# Mutating an antibody Fv against a bacterial aminotransferase

The target was the aminotransferase class I/classII domain-containing protein from Tengunoibacter tsumagoiensis.

Target sequence: MALADFIAEGHFTRHLRRMRLLYIERRNALIDALTQEMGDMLNIPVPEAGMHLMAWLPEGMSAHLASQQAAAYDLHIMPISQSRPSQRDGLLFGFASATPKELRAGVKTLAKALRKKRPEL

Starting Fv, numbered sequentially along each chain: VH: EVQLQQSGPELVKPGASVKMSCKASGYNFKQYTIHWNKQSHGKSLEWIGYISPYTETAGYNHKFKGKATLTVDKSSSTAYMDVRTLTSEDSAVYYCGRTGDGAIAYWGQGTTLTVSS VL: DVLMTQTPLSLPVSLGDQASISCRSSQTLLDSNGNNYLEWYLQKPGQSPKLLIYKASNRFSGVPDRFSGSGSGTDFTLKISRVEAEDLGVYYCFQDNKEPYTFGGGTKLEIK

Predicted starting complex, target first:
């Protein structure tokens, strides 16, 4: 009992530290990939604590349509619509369930999809 | 400093078309919509529409659909408005404007259009 | 279309007076997020409009604190606590809640 609890407490502390490092690594991988691939499109403010990353689209670009395009590439994106062309729509990225490699690959694919010329009508 | 420089005054005949320009500087042109407004002499303003430079898509006041066409040239950071089938009622000052804080905040100096026989 | 009605059409004042301008919309300008999409502009003779107030009550950068906007829904007010000579011109309210966006008819602030 006491030894098992002591061992469990030691492993719990190391587990929390490892999760913090993975969080930072995954968040940074997503930021770097978005900046590299879509920095001319997206405004990515200074990250806050949390399990999601906000990125803002250019005015007039629809988050709903962008989210539909992203769905084909298995990215966890939530559209944030403002309903006005004078305001920016946003994309909320979840990164906690993906490795840095998966995040980088998904962002490259998303960038390719969002840069495609939209068909007329 | 955000600046919008509009093209000079236009004197045109009824039935013709005119294309006026709005050259932007001091900011990333593709990131903000450009709105166009009309002001007839001694009267209030009318909102014509907007264009998103990134998507090159425009939205129009229904009163100006088929009358005005909004375009952009991203390489020159310039927005354009083409007004067709001109009548004396199209004589006005036309303003382009860029958004700031979700409102039209930065205005060009205006382009005066005079339609005269 | 949303009709914007300004009163008065002309507001004669003495310098240093408080001035109050009313704008009423035919439809609510309050959205589901709690924002009122109402702007105030000043146009001086021969100049482009200049933004004073956005979202009913927020002063745009560089606008003196003697200007204040208030109201919600369909009734809005611009107040100038102490009118200065540079404040003279035509004031417009503008709604960007529902397309087509529309301006009020204007209120001319002028010296008695």
């Amino acid at each position: 009992m006491a030894l098992a609890d002591f061992i469990a407490e030691g492993h719990f502390t190391r587990h929390l530290r490892r999760m913090r490092l993975l969080y930072i690594e995954r968040r940074n991988a997503l930021i770097d990939a978005l900046t590299q691939e879509m920095g001319d499109m997206l405004n990515i403010p200074v990250p806050e604590a949390g399990m999601h990353l906000m990125a803002w689209l250019p005015e007039g670009m629809s988050a709903h349509l962008a989210s539909q395009q992203a769905a084909a590439y298995d990215l966890h994106i939530m559209p944030i619509s403002q309903s006005r062309p004078s305001q920016r729509d946003g994309l909320l990225f979840g990164f906690a369930s993906a490795t840095p490699k998966e995040l980088r690959a998904g962002v490259k694919t998303l960038a390719k999809a969002l840069r495609k010329k939209r068909p007329e009508l | 400093e955000v600046q919008l420089q509009q093209s000079g005054p236009e004197l045109v005949k009824p039935g013709a078309s005119v294309k006026m320009s709005c050259k932007a500087s001091g900011y990333n042109f593709k990131q903000y919509t450009i709105h166009w407004n009309k002001q007839s002499h001694g009267k209030s303003l009318e909102w014509i529409g907007y264009i998103s430079p990134y998507t090159e898509t425009a939205g129009y006041n229904h009163k100006f659909k088929g009358k005005a066409t909004l375009t952009v040239d991203k390489s020159s950071s310039t927005a354009y408005m083409d007004v067709r089938t001109l009548t004396s009622e199209d004589s006005a000052v036309y303003y382009c404007g860029r958004t700031g804080d979700g409102a039209i905040a930065y205005w060009g100096q205006g382009t005066t259009l005079t339609v005269s026989s | 279309d949303v009709l914007m009605t300004q009163t008065p059409l002309s507001l004669p004042v003495s310098l240093g007076d408080q001035a109050s301008i009313s704008c009423r919309s035919s439809q609510t300008l309050l959205d589901s997020n709690g924002n009122n999409y109402l702007e105030w502009y000043l146009q001086k003779p021969g100049q482009s409009p200049k933004l004073l107030i956005y979202k009913a009550s927020n002063r745009f950068s560089g606008v003196p604190d003697r200007f204040s906007g208030s109201g919600s829904g369909t009734d809005f007010t611009l107040k100038i606590s102490r009118v200065e000579a540079e404040d003279l011109g035509v004031y417009y309210c503008f709604q960007d809640n529902k397309e087509p966006y529309t301006f009020g008819g204007g209120t001319k602030l002028e010296i008695k």

All structures and binding outcomes here were computed rather than measured.

## Trial 1: heavy Q31L, Y50F and Y54L

The heavy Q31L, Y50F and Y54L variant was predicted to be a far worse binder than the starting Fv, which remained the template. Heavy Q31 had hydrogen-bonded to target R88 and the backbone of D40 and M41. Heavy Y50 had rested on target P85, and heavy Y54 on target M41, P58 and M61. The variant could not be placed reliably, but losing the glutamine's hydrogen bonds plausibly contributed.

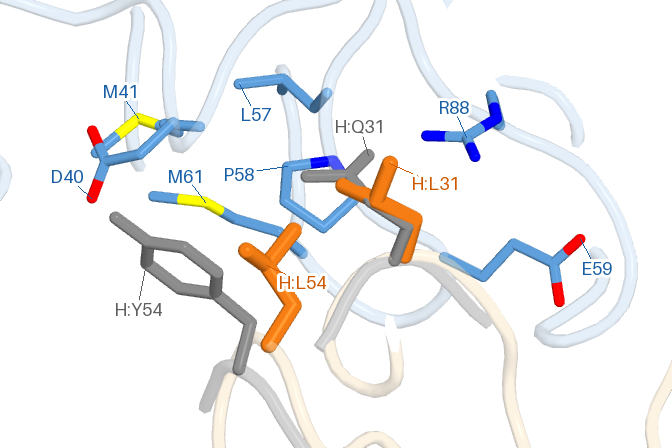
Heavy Q31L and Y54L are overlaid on the template's pose, with old side chains gray, new ones orange and target residues, including D40, M41 and R88, blue. Each close-up shows one of several predicted models, with close polar atoms joined by dashes; the text goes by what most predictions agree on, which may be fewer bonds.

## Trial 2: heavy S52A and light N97L

Next to the template, the heavy S52A and light N97L variant was predicted to bind better. Heavy position 52 lost its hydrogen bond to the target E59 backbone, light position 97 its bonds to target R84, and light D31 its salt bridge to that arginine. However, heavy T33 and H35 gained hydrogen bonds to target S86, and the heavy G102 backbone switched from target S86 to R84. The benefit may therefore have come from neighbors settling differently. Both mutations entered the template.

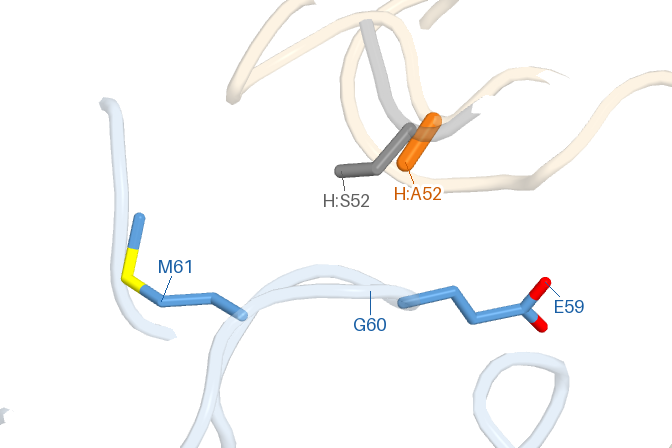
Heavy S52A is shown beside target E59, G60 and M61.

## Trial 3: heavy A52Y and Y54S

In modelled binding, heavy A52Y and Y54S made the Fv far inferior to the template. Heavy A52 had only grazed target E59 and G60, while heavy Y54 had covered target M41, P58 and M61. No dependable pose emerged. A rigid ring may have crowded the target backbone, and serine may have left the nonpolar patch uncovered.

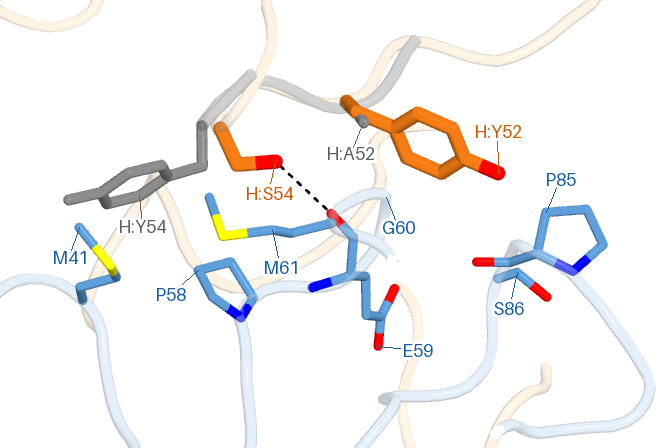
Heavy A52Y and Y54S appear with target M41, P58, E59, G60 and M61.

## Trial 4: heavy Y54F and T55Y, light Y101L

Heavy Y54F and T55Y with light Y101L gave a worse predicted binder than the template. Heavy F54 kept the tyrosine's contacts. Heavy Y55 reached beyond target M61 to K117, R118 and P119 and hydrogen-bonded to the target L114 backbone, while light position 101 stayed peripheral. Elsewhere, some contacts formed, but heavy Q31 and G102 lost hydrogen bonds to target M41 and R84, respectively. These mixed changes did not clearly explain the decline.

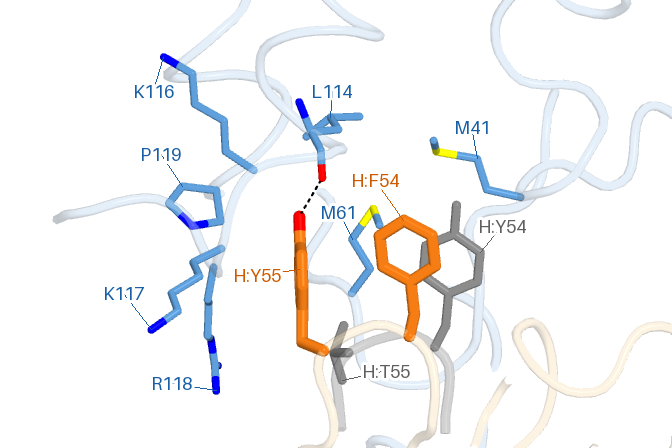
Heavy Y54F and T55Y are shown with target M41, M61, L114 and R118.

## Trial 5: heavy H35N and Y54H, light D31S

Compared with the template, the heavy H35N, heavy Y54H and light D31S variant was expected to bind far worse. Heavy H35 and light D31 had hydrogen-bonded to target S86 and S83, respectively. Shorter side chains might have fallen out of reach, and the more polar heavy H54 might have suited the target's methionines poorly, but there was no trustworthy pose to check.

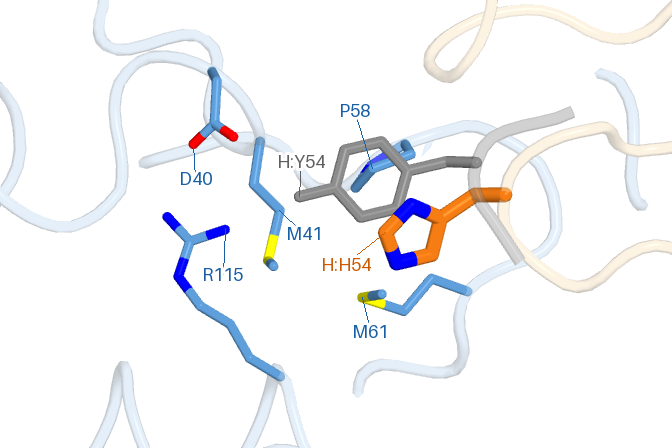
Heavy Y54H is shown near target M41, P58 and M61.

## Trial 6: heavy A52K, T55Y and T57N

For predicted binding, heavy A52K, T55Y and T57N made the Fv superior to the template. The pose shifted, and all three CDR-H2 positions engaged more fully. Heavy K52 hydrogen-bonded to the target E59 backbone and lay against target G60 and P85. Heavy Y55 extended from target M61 to L65, A66, Q69 and R118 and bonded to the L114 backbone. Heavy N57 met target L65.

Lysine can reach backbone oxygens with its flexible tip, and tyrosine offers a broad face to a helix. Together, these gains apparently outweighed heavy Q31 losing target R88. All three mutations were carried forward.

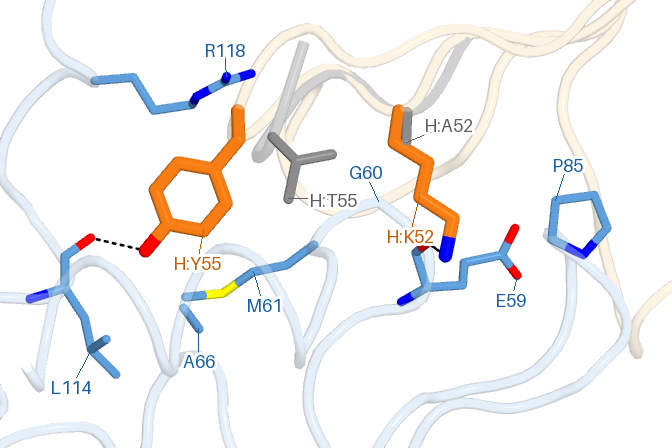
Heavy T55Y and A52K appear with target E59, M61, A66, P85 and L114, with the old binder overlaid on the new pose.

## Trial 7: heavy K52A and Y55T, light Y37L

The heavy K52A, heavy Y55T and light Y37L variant was computed to be a worse binder than the template. The pose shifted again, and the two reversions gave up hydrogen bonds to the target E59 and L114 backbones, along with the helix contacts. Light L37 still touched target R84 but lacked the tyrosine's bond to target Q87. Heavy Q31 regained target R88, which seemingly did not compensate.

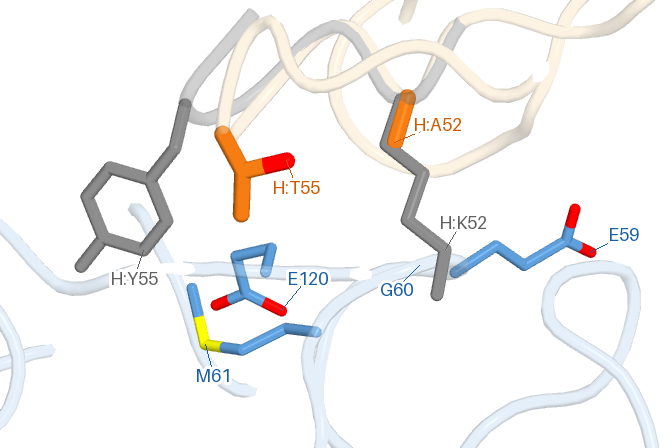
Heavy Y55T and K52A appear with target E59, G60 and M61, with the old binder overlaid on the new pose.

## Trial 8: heavy Y32V and G102T

Next to the template, the heavy Y32V and G102T variant bound far worse in the predictions. Heavy Y32 had leaned on target E59, and the backbone of heavy G102, in CDR-H3, had bonded to target R84. The variant's placement was uncertain. Valine may have been too short, or threonine may have distorted a loop that relied on glycine's flexibility.

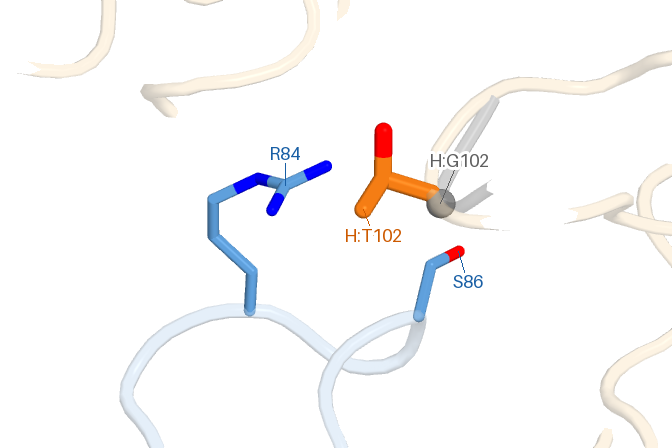
Heavy G102T is overlaid on the template's pose beside target R84 and S86.

## Trial 9: heavy K52Y and Y54F, light D96N

Heavy K52Y and Y54F with light D96N left predicted binding far inferior to the template's. Heavy K52 and Y54 had hydrogen-bonded to the backbones of target E59 and L114, respectively, and light D96 had formed a salt bridge with target R84. No convincing complex emerged, but removing the amine, the hydroxyl and the negative charge could each have hurt.

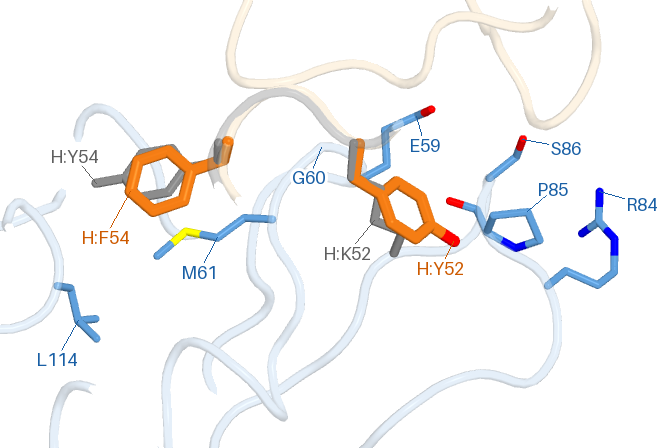
Heavy Y54F and K52Y are overlaid on the template's pose near target E59, G60, P85 and L114.

## Trial 10: heavy Q31K, light E99V and Y101L

The heavy Q31K, light E99V and light Y101L variant was predicted to be a better binder than the template. Heavy K31 preserved the glutamine's contacts, and its charge may have suited nearby target D40, although no salt bridge appeared. Light V99 settled against target P85, which the glutamate had only brushed, and light L101 kept contact with that proline. Light L97 gained contact with target R84, and heavy K52 bonded to the target P85 backbone, while light Y37 lost its bond to target Q87. A less polar CDR-L3 plausibly fitted the proline better. All three mutations joined the template.

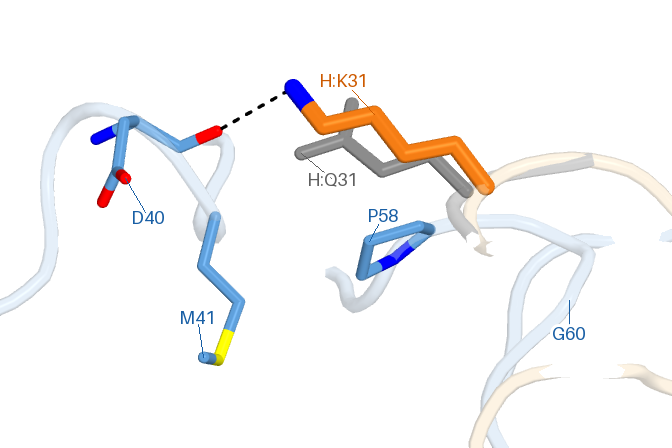
Heavy Q31K is shown with target D40, M41, P58 and G60.

## Trial 11: heavy Y55E and light L101G

Relative to the template, the heavy Y55E and light L101G variant was modelled as binding far worse. Heavy Y55 had covered a largely nonpolar surface including target M61, L65 and A66, and light L101 had touched target P85. With no reliable pose, the likely costs were a charge on that surface and a gap beside the proline.

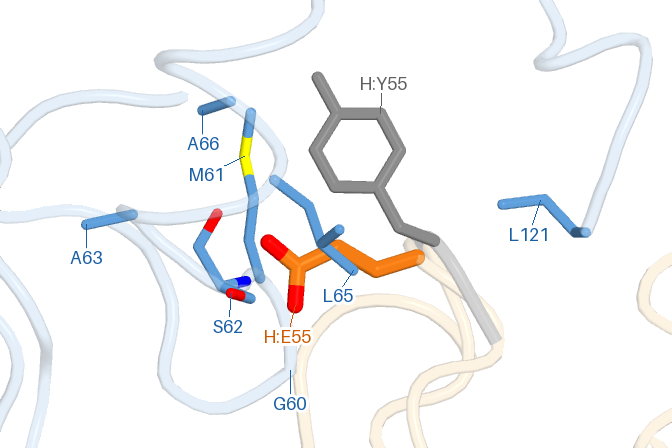
Heavy Y55E is overlaid on the template's pose near target M61, L65 and A66.

## Trial 12: heavy K31Q and Y55T, light V99E

In computed binding, heavy K31Q and Y55T with light V99E made the Fv far inferior to the template. Each restored a starting residue, yet the variant could not be positioned with confidence. Glutamine had earlier made the same contacts as heavy K31, so the likelier causes were removing heavy Y55 from the target helix and light V99 from target P85.

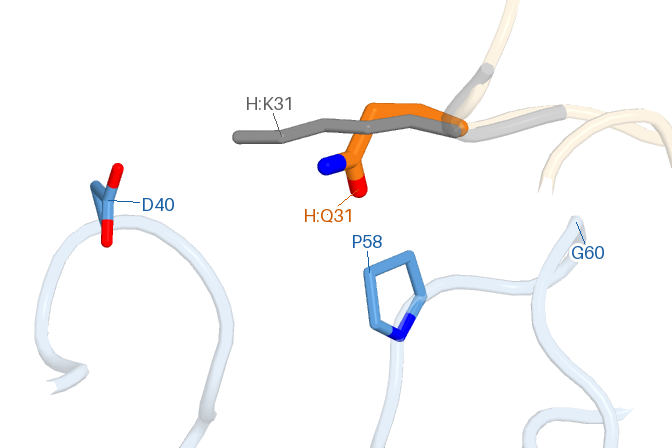
Heavy K31Q is overlaid on the template's pose beside target D40, P58 and G60.

## Trial 13: heavy Y54V and Y55L

The heavy Y54V and Y55L variant was a far worse predicted binder than the template. Heavy V54 still met target G60 and M61. Heavy L55 touched target L65, A66 and L114 but no longer M61, Q69 or R118. Neither kept the tyrosines' hydrogen bonding to the target L114 backbone, suggesting that hydrophobicity alone could not replace a ring and hydroxyl.

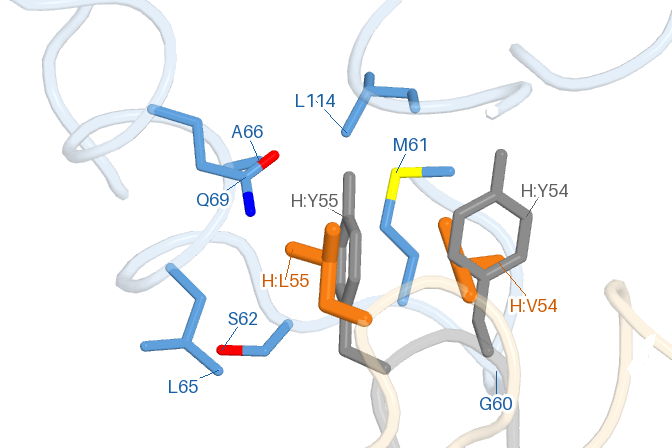
Heavy Y54V and Y55L are shown with target G60, M61, L65, A66 and L114.

## Trial 14: heavy T33I and Y54L, light L101Y

Next to the template, the heavy T33I, heavy Y54L and light L101Y variant was predicted to bind far worse. Heavy I33 traded a hydrogen bond to the target E59 backbone for packing against target E59, P85 and S86. Heavy L54 lost the bond to target L114, while light Y101 stayed on target P85. Heavy K52 gained a salt bridge with target D89 but released the E59 backbone, and heavy G102 released target R84. The new contacts apparently could not repay the lost hydrogen bonds.

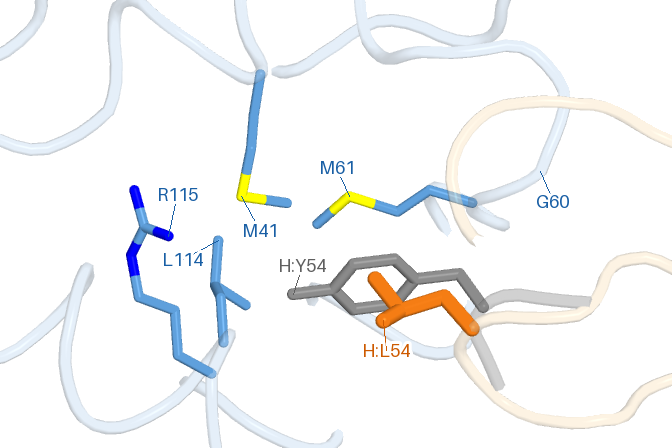
Heavy Y54L is shown near target G60, M61 and L114.

## The final design

The template from trial 10 was the best overall, with a confidently modelled interface and far better predicted binding than the start. It carried heavy Q31K, S52K, T55Y and T57N, and light N97L, E99V and Y101L.

Final sequence: VH: EVQLQQSGPELVKPGASVKMSCKASGYNFKKYTIHWNKQSHGKSLEWIGYIKPYYENAGYNHKFKGKATLTVDKSSSTAYMDVRTLTSEDSAVYYCGRTGDGAIAYWGQGTTLTVSS VL: DVLMTQTPLSLPVSLGDQASISCRSSQTLLDSNGNNYLEWYLQKPGQSPKLLIYKASNRFSGVPDRFSGSGSGTDFTLKISRVEAEDLGVYYCFQDLKVPLTFGGGTKLEIK

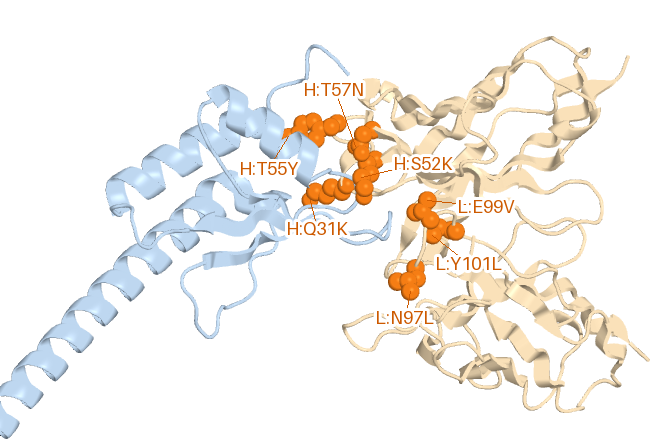
The final complex shows the target in pale blue, the binder in pale orange and the mutated side chains as orange spheres.

## What this target wants from a binder

Mutations always came in groups, so preferences at single positions are inferences. Along target P58 to M61, the predictions favored hydrogen-bonding residues: lysines at heavy 31 and 52 and threonines at heavy 33 and 99. They favored tyrosines at heavy 54 and 55, covering target M61 and bonding to the L114 backbone, although heavy Y55 featured in a gain only alongside heavy K52 and N57.

Around target R84 to S86, they favored light D96 for its charge, heavy H35 and G102 for hydrogen bonds, and aliphatic side chains at light 97, 99 and 101 for packing.

The predictions disfavored every variant that replaced heavy Y54 or Y55 or put tyrosine at heavy 52. Variants with isoleucine at heavy 33, threonine at heavy 102, asparagine at light 96 or glycine at light 101 also fared poorly.